# Fitting a helical minibinder to ThiS

How does a bundle of helices grip a surface made of strands and loops? This site on ThiS, a thiamine biosynthesis protein from Kytococcus, mixes small and branched hydrophobic side chains with polar groups and exposed backbone. A binder has to cover the greasy parts without leaving buried polar atoms short of partners.

Target sequence: MSTPTTIRFNGTERTVPPGTTLEQLVTEVLGPGHAGVAAAVGQQVVPAGAWGLTVLAEGDQVELLTPVAGG

Starting minibinder, 94 residues: SFKDLIKELFRAVGMEPEKKAVNIFAKVIKKNSDLVLKDTEKTRKKLTKKLAKEVKKEFKKEGVNIKDFFGDNEELLNKFTKYAIYLYKQYMSQ

Modelled complex:
């Protein structure tokens, strides 16, 4: 079993299974069918079409931009 | 173009990329190109607030109601502006 990956999510540490993609993280946080979300990893904006190919690495800083908090 | 990236950012967060709003963000970021390109993690918060304030002034000047896009949500405006800074740095790195 691999060691969990530790990332910074909106400035707070969070652990994810090794191999977790940005798409999987967004779905976990916002639920399936999420819409109206932009994301950045390491201060690079990642277009939604690339989230499924973006594997999160140890120490990555992930930021989400959503117009509606909780919504 | 950089304006196209701004349009895509509006669309990504479910906002209509209205022409004046897109132009205002592009104008403010380009006007401050030197500061944006020198931006570091240490300076980002202060720079973001400065540019968001300039954006608000330009919305007023152009008669565009900024609340139609961001409501009274200063955090949203700041985060959107920060992403515009990221996009400009990505754009200029090519």
């Amino acid at each position: 079993m691999s060691t969990p990956t530790t990332i910074r999510f909106n400035g707070t540490e969070r652990t994810v299974p090794p191999g977790t993609t940005l798409e999987q993280l967004v779905t976990e946080v916002l639920g399936p069918g999420h819409a109206g979300v932009a994301a950045a990893v390491g201060q690079q904006v990642v277009p939604a079409g690339a989230w499924g190919l973006t594997v999160l690495a140890e120490g990555d800083q992930v930021e989400l931009l959503t117009p509606v908090a909780g919504g | 173009s950089f304006k196209d990236l701004i349009k895509e950012l509006f669309r990504a967060v479910g906002m209509e990329p209205e022409k004046k709003a897109v132009n205002i963000f592009a104008k403010v970021i380009k006007k401050n190109s030197d500061l944006v390109l020198k931006d570091t993690e240490k300076t980002r918060k202060k720079l973001t607030k400065k540019l968001a304030k300039e954006v608000k002034k330009e919305f007023k000047k152009e008669g565009v109601n900024i609340k139609d896009f961001f409501g009274d949500n200063e955090e949203l405006l700041n985060k959107f502006t920060k992403y515009a800074i990221y996009l400009y740095k990505q754009y200029m790195s090519q």

Every structure and outcome here comes from computer prediction, and none from a laboratory measurement. All mutations are in the binder, and each variant is built on and compared with the current lead, initially the starting design.

## Tyrosine 83 to threonine

Can a small polar residue replace this ring?

Result: The variant ranks far worse. Tyr83, on helix 5, covers target Ala38, Ala39, Ala40, Val45 and Leu65 and hydrogen-bonds to the backbone of Ala40 and Glu63. Threonine yields no reliable pose, probably because it cannot span that patch.

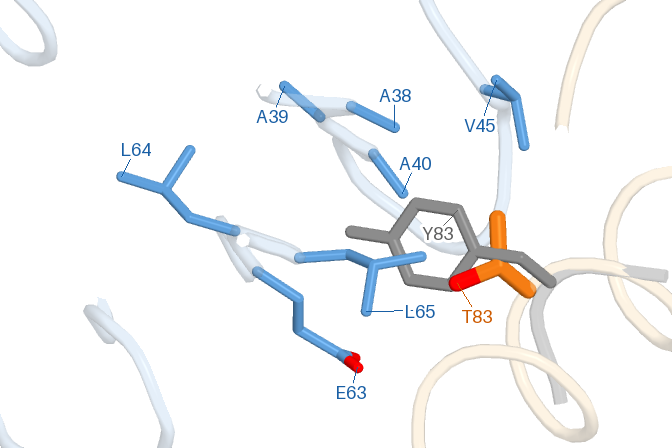
Tyrosine 83 to threonine near target Ala38, Ala40 and Leu65, with the old side chain gray, the new one orange and target residues blue. Each close-up shows one of several predicted models, with close polar atoms joined by dashes; the text goes by what most predictions agree on, which may be fewer bonds.

## Leucine 76 to phenylalanine

What does a ring do further back along helix 5?

Result: The mutation is predicted to be advantageous, and this variant becomes the current lead. Leu76 touches only target Pro67, while Phe76 also reaches Leu65 and Thr66. Its broad face likely covers more nonpolar surface.

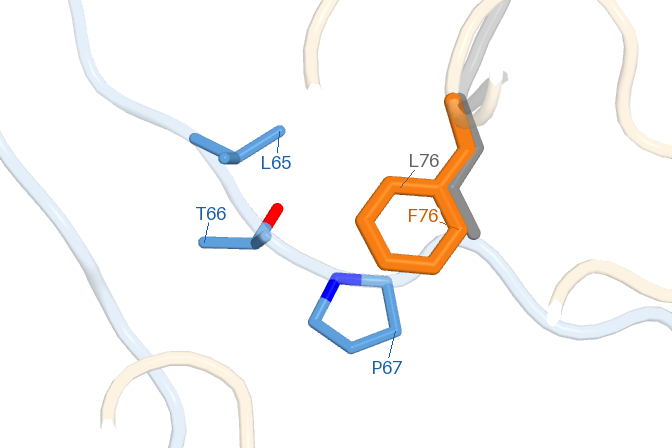
Leucine 76 to phenylalanine beside target Leu65, Thr66 and Pro67.

## Valine 13 to isoleucine, glutamine 90 to leucine

Does the site welcome two greasier side chains?

Result: Predicted binding is much weaker. On helix 1, Ile13 adds target Gly36 and Ala38 to valine's contacts with Leu65 and Pro67. On helix 5, however, Leu90 only grazes target Gln44 and cannot make glutamine's hydrogen bond to the Val45 backbone. Binder Tyr86 also leaves Val45. The missing bond is a plausible cause, though the mutations are not separated.

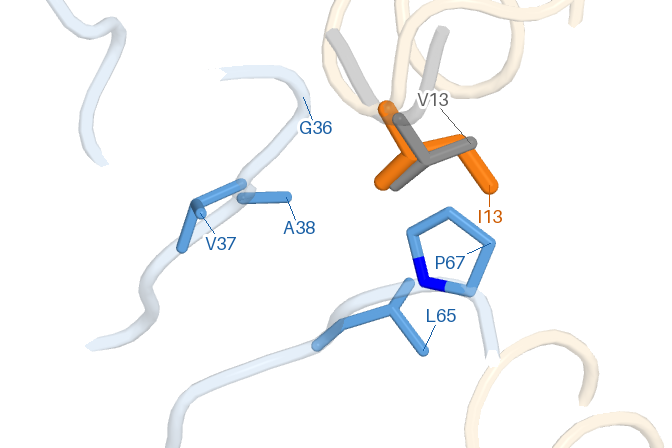
Valine 13 to isoleucine near target Gly36, Ala38, Leu65 and Pro67.

## Phenylalanine 76 to methionine, tyrosine 83 to leucine

Can aliphatic side chains stand in for both rings?

Result: Together they are predicted to be severely damaging. Met76 retains only target Pro67. Leu83 keeps Val45 and Leu65 but gives up the alanines and tyrosine's hydrogen bonds. Binder Tyr86 and Gln90 also stop resting against Val45, suggesting a looser fit along helix 5.

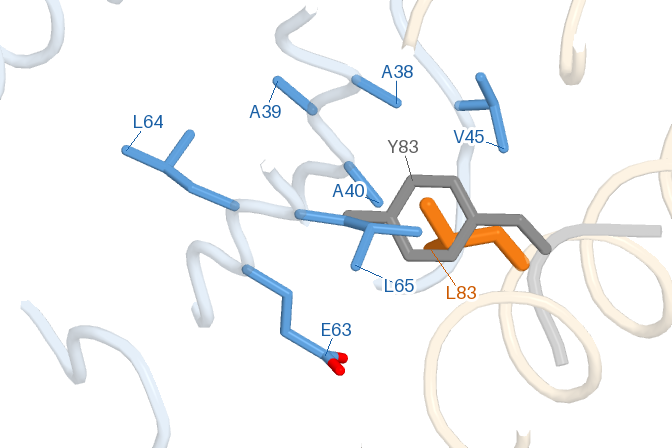
Tyrosine 83 to leucine near target Ala38, Ala40, Val45 and Leu65.

## Lysine 79 to glutamine, tyrosine 83 to phenylalanine

What if helix 5 sheds a charge and a hydroxyl?

Result: This pair ranks worse. Gln79 still touches target Leu65, and Phe83 covers the alanines without tyrosine's hydrogen bonds. The binder shifts, breaking the bonds from its Ala12 to target Val37 and its Arg44 to target Gln43, while its Tyr86 finds new backbone partners. Either mutation could be responsible.

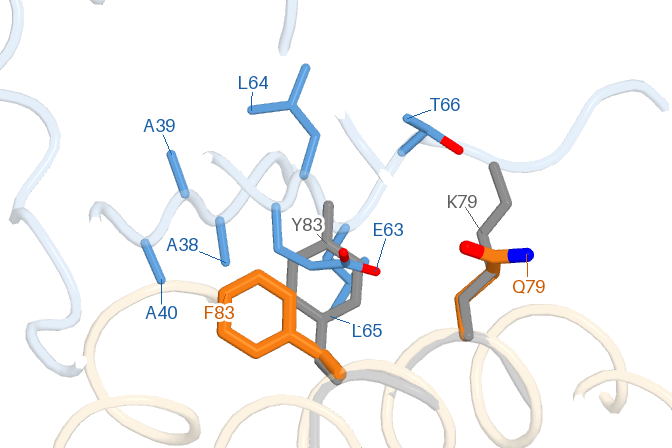
Tyrosine 83 to phenylalanine and lysine 79 to glutamine near target Ala40, Leu64 and Leu65, with the old binder laid onto the new pose.

## Arginine 44 to tyrosine, phenylalanine 76 to leucine

How does adding one ring and removing another play out?

Result: Predicted binding weakens. Tyr44, on helix 3, only brushes target Gln43, to which arginine hydrogen-bonds. Leu76 retreats to target Pro67 alone, undoing the earlier gain, which could account for the decline.

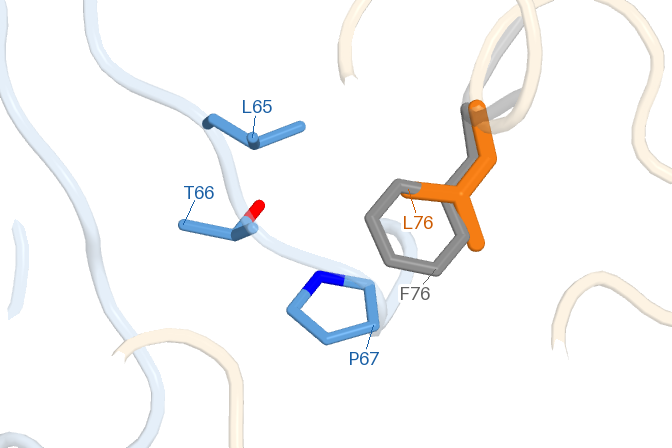
Phenylalanine 76 to leucine beside target Leu65, Thr66 and Pro67.

## Arginine 44 to methionine

How much does arginine's hydrogen bond matter?

Result: The mutation is predicted to be tolerated, and the current lead stays. Met44 hardly meets target Gln43, so the bond appears dispensable. That points toward Leu76 as the previous variant's problem, although Tyr44 is untested alone.

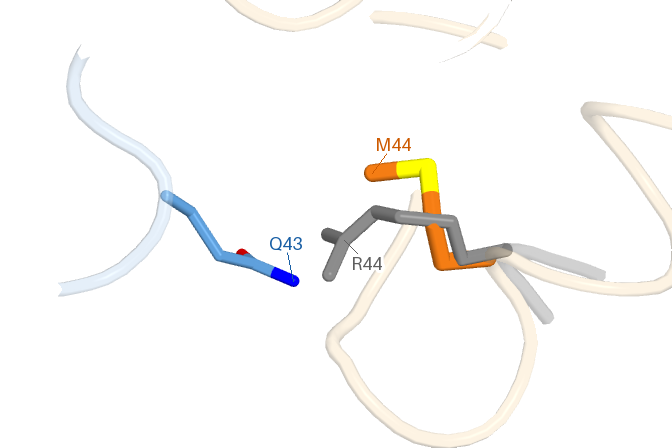
Arginine 44 to methionine beside target Gln43.

## Valine 13 to isoleucine, tyrosine 83 to phenylalanine

How do these two mutations behave together?

Result: Predicted binding is stronger, and both carry forward in the current lead. Ile13 adds target Gly36, and binder Leu9 now meets Leu65. Phe83 loses the hydrogen bonds but keeps tyrosine's nonpolar contacts and also lies against target Glu63 and Leu64. Neither earns sole credit, but their earlier partners, Leu90 and Gln79, now look more suspect.

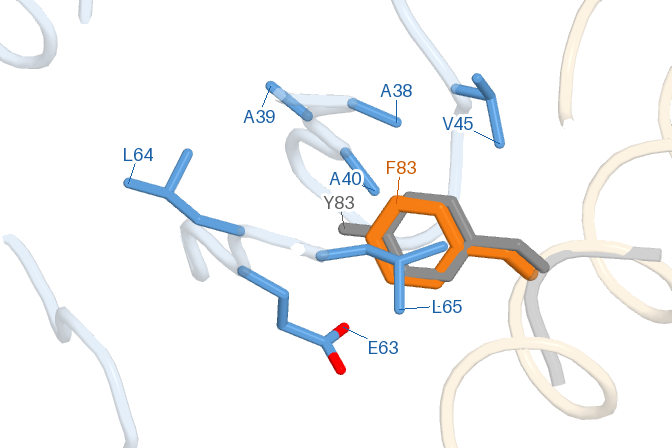
Tyrosine 83 to phenylalanine near target Ala38, Ala40, Val45 and Leu65.

## Phenylalanine 83 to methionine, tyrosine 86 to phenylalanine

Can helix 5 manage with a flexible chain and another lost hydroxyl?

Result: The variant ranks far worse. Met83 lets go of target Ala38 and Val45. Phe86 loses tyrosine's hydrogen bond to target Glu63 and its contacts with Gln43 and Val45. The pose moves, costing helix 1 its backbone bond to target Val37. Methionine may lack the flat shape that steadies this arrangement.

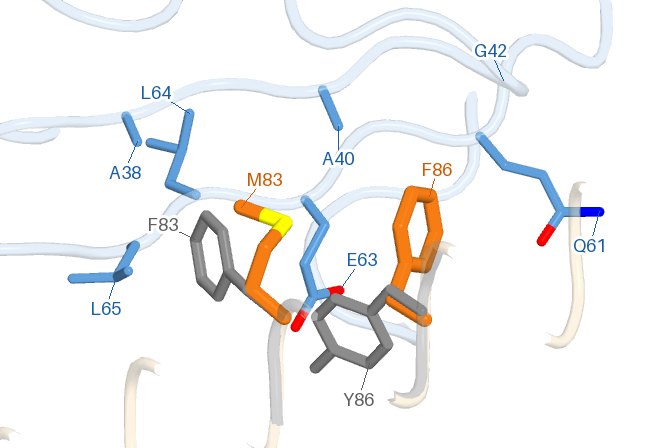
Phenylalanine 83 to methionine and tyrosine 86 to phenylalanine near target Ala40, Glu63 and Leu65, with the old binder laid onto the new pose.

## Phenylalanine 83 to valine

Is being hydrophobic enough here?

Result: Valine is predicted to be highly damaging. Phenylalanine's contacts across the target strands give way to an uncertain pose. Since threonine fares similarly, size and shape seem to matter beyond polarity.

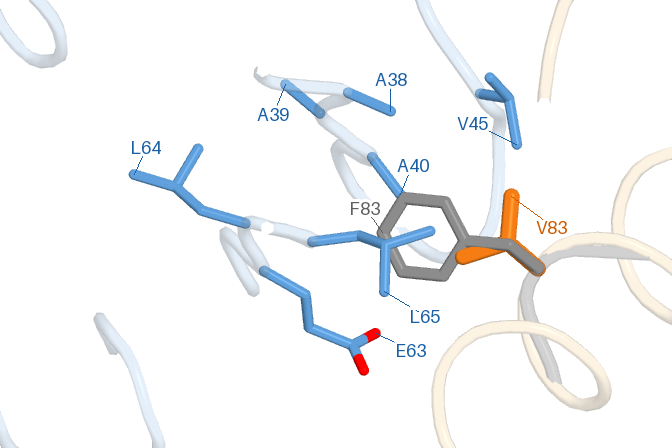
Phenylalanine 83 to valine near target Ala38, Val45 and Leu65, with the variant laid onto the earlier design's pose.

## Alanine 12 to asparagine, glycine 14 to leucine

Is there room for more bulk where helix 1 ends?

Result: The ranking is about level, so neither mutation is kept. Asn12 loses alanine's contact with target Ala38 but preserves the bond to Val37, which uses only backbone atoms. In the adjoining loop, Leu14 leans against target Ala35 and Gly36, where glycine scarcely reaches Gly36. Gain and loss may cancel.

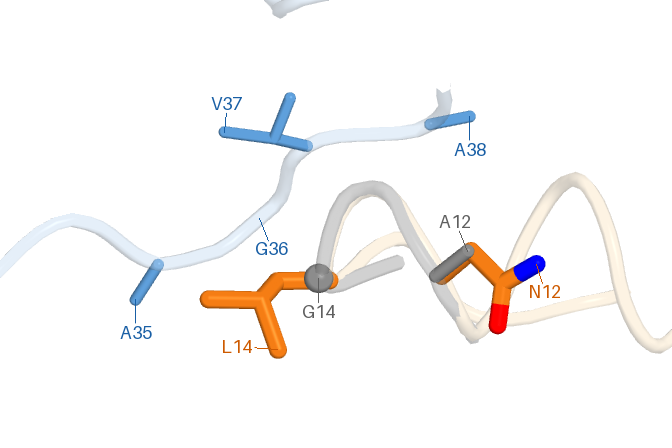
Alanine 12 to asparagine and glycine 14 to leucine near target Ala35, Gly36, Val37 and Ala38.

## Isoleucine 13 to valine, tyrosine 86 to leucine

What follows from trimming both side chains?

Result: Predicted binding is essentially unchanged, and the current lead stands. Val13 keeps only target Leu65. Leu86 holds Gln43 and Val45 but loses Ala40 and the hydrogen bond to Glu63. The thinner contacts do not explain the even outcome, but Tyr86 appears replaceable in this setting.

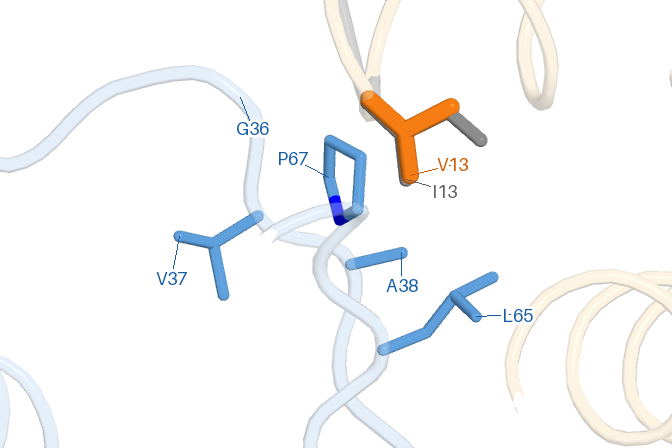
Isoleucine 13 to valine near target Gly36, Leu65 and Pro67.

## Leucine 9 to tyrosine, lysine 79 to alanine

Can one position grow while another shrinks?

Result: This combination ranks far worse. In the current lead, both residues touch target Leu65, and Lys79 hydrogen-bonds to the Leu64 backbone. The variant has no dependable pose. Tyrosine may crowd helix 1, alanine cannot supply lysine's bond, and either could matter.

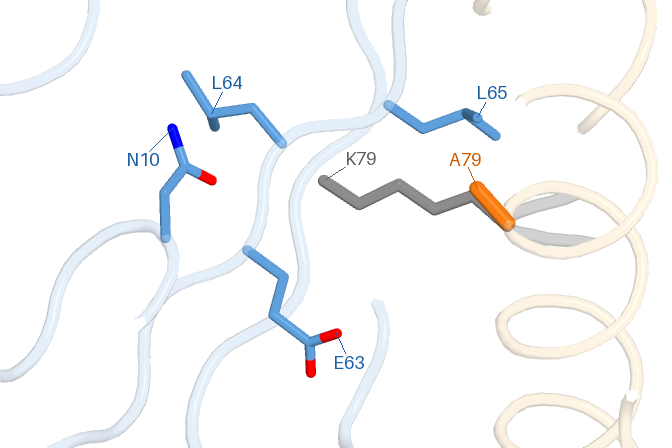
Lysine 79 to alanine near target Asn10, Leu64 and Leu65, with the variant laid onto the earlier design's pose.

## Lysine 79 to glutamine

Will a neutral polar side chain serve?

Result: Predicted binding is much weaker. Gln79 stays against target Leu65 but loses the bond to the Leu64 backbone. The binder shifts, and helix 1 loses contacts with target Gly36 and Val37. A similar shift accompanies the earlier Gln79 variant, suggesting that lysine's reach and charged amine help set the pose.

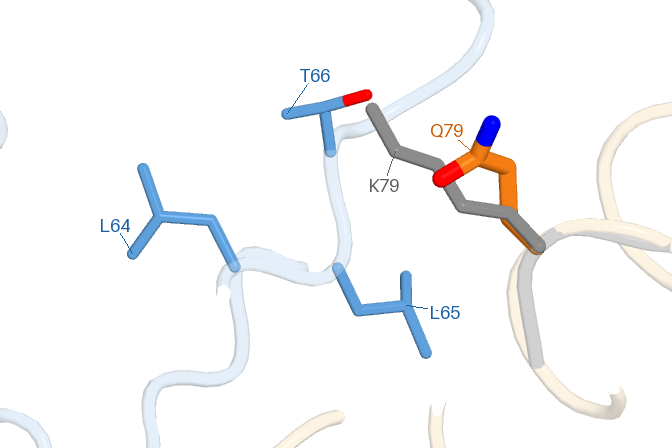
Lysine 79 to glutamine near target Leu64, Leu65 and Thr66, with the old binder laid onto the new pose.

## Alanine 12 to methionine, phenylalanine 80 to isoleucine

What does redistributing hydrophobic bulk do?

Result: The pair is predicted to be damaging. Met12 keeps alanine's contacts and adds target Val45 and Pro47, while Ile80, on helix 5, still touches Leu65. Yet binder Leu9 leaves Leu65, Ile13 leaves Gly36, and Lys79 loses its backbone bond. These losses may outweigh methionine's extra reach.

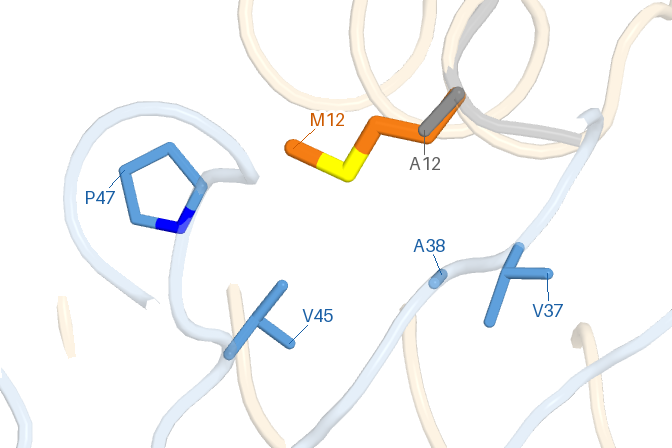
Alanine 12 to methionine near target Val37, Ala38, Val45 and Pro47.

## Tyrosine 86 to valine, leucine 87 to valine

How do adjacent valines suit helix 5?

Result: They rank far worse. Both still touch target Val45, but Val86 loses Ala40 and Glu63. Leu86 loses those too in a tolerated variant, so the explanation may lie in valine's shorter reach or its poor helix-forming tendency.

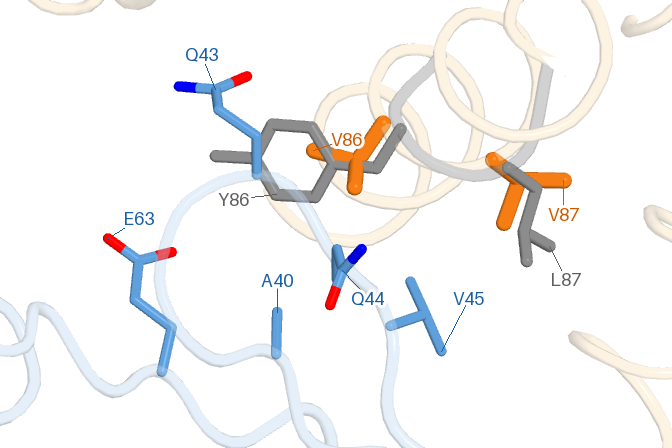
Tyrosine 86 to valine and leucine 87 to valine near target Ala40, Val45 and Glu63.

## Aspartate 39 to serine, alanine 84 to asparagine

Do positions outside the contact surface matter?

Result: The variant ranks better and becomes the current lead. Neither binder position, 39 in a loop or 84 on helix 5, has a consistent target contact before or after. Binder Arg44 rests less closely against target Gln43. The contacts do not explain the gain.

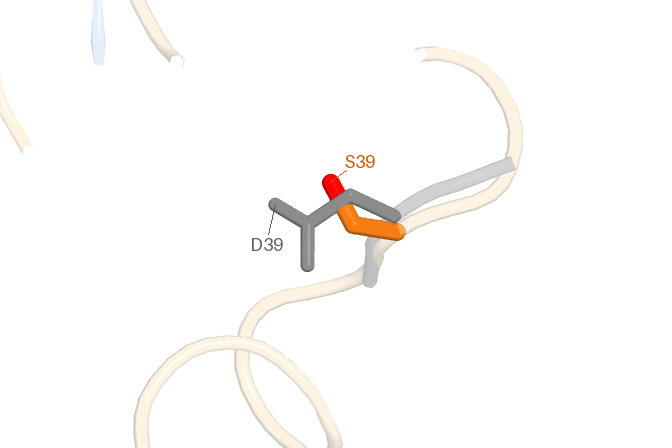
Aspartate 39 to serine, with no target residue close enough to be drawn.

## Asparagine 73 to proline, phenylalanine 76 to tryptophan

What do a stiffer loop and a larger ring bring?

Result: Predicted binding is weaker, so both are set aside. Pro73 loses asparagine's faint touch on target Val68. Trp76 keeps Pro67, reaches Val68 and hydrogen-bonds to the Thr66 backbone, but leaves Leu65. Binder Lys79 loses its bonds to target Asn10 and Leu64. The larger ring may displace it, though proline could contribute.

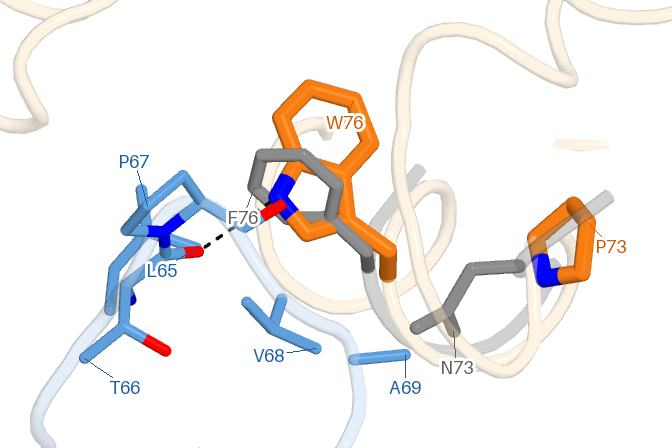
Asparagine 73 to proline and phenylalanine 76 to tryptophan near target Leu65, Thr66, Pro67 and Val68.

## What ThiS wants from a binder

The best design carries Ile13, Ser39, Phe76, Phe83 and Asn84. It ranks far better than the start, with a confidently predicted interface.

Final sequence: SFKDLIKELFRAIGMEPEKKAVNIFAKVIKKNSDLVLKSTEKTRKKLTKKLAKEVKKEFKKEGVNIKDFFGDNEEFLNKFTKFNIYLYKQYMSQ

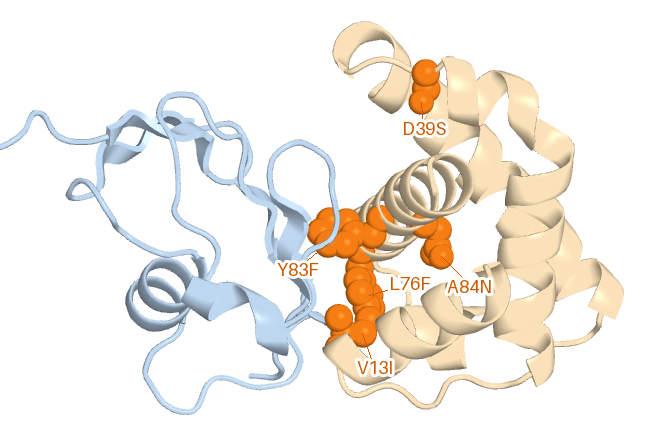
The final complex, with the target pale blue, the binder pale orange and side chains that differ from the start as orange spheres.

The predictions favor an interface carried by helix 5. Position 83 wants an aromatic ring over the target's alanine strand, Val45 and Leu65, and the hydroxyl is optional. Position 76 does best with phenylalanine spanning target Leu65 to Pro67. Binder Leu9, Ile13 and Phe80 complete the hydrophobic cover around target Leu65.

Among polar residues, Lys79 has the clearest support, bonding to target Asn10 and the Leu64 backbone. Gln90 also seems worth keeping for its bond to the target Val45 backbone. Binder Lys82 forms a salt bridge with target Glu63, but its importance is untested. Binder positions 12, 14, 44 and 86 allow some latitude.

The predictions argue against nonaromatic residues at 83, a shorter, neutral side chain at 79, paired valines at 86 and 87, and added bulk that gains contacts while disturbing the existing ones around target Leu64 and Leu65.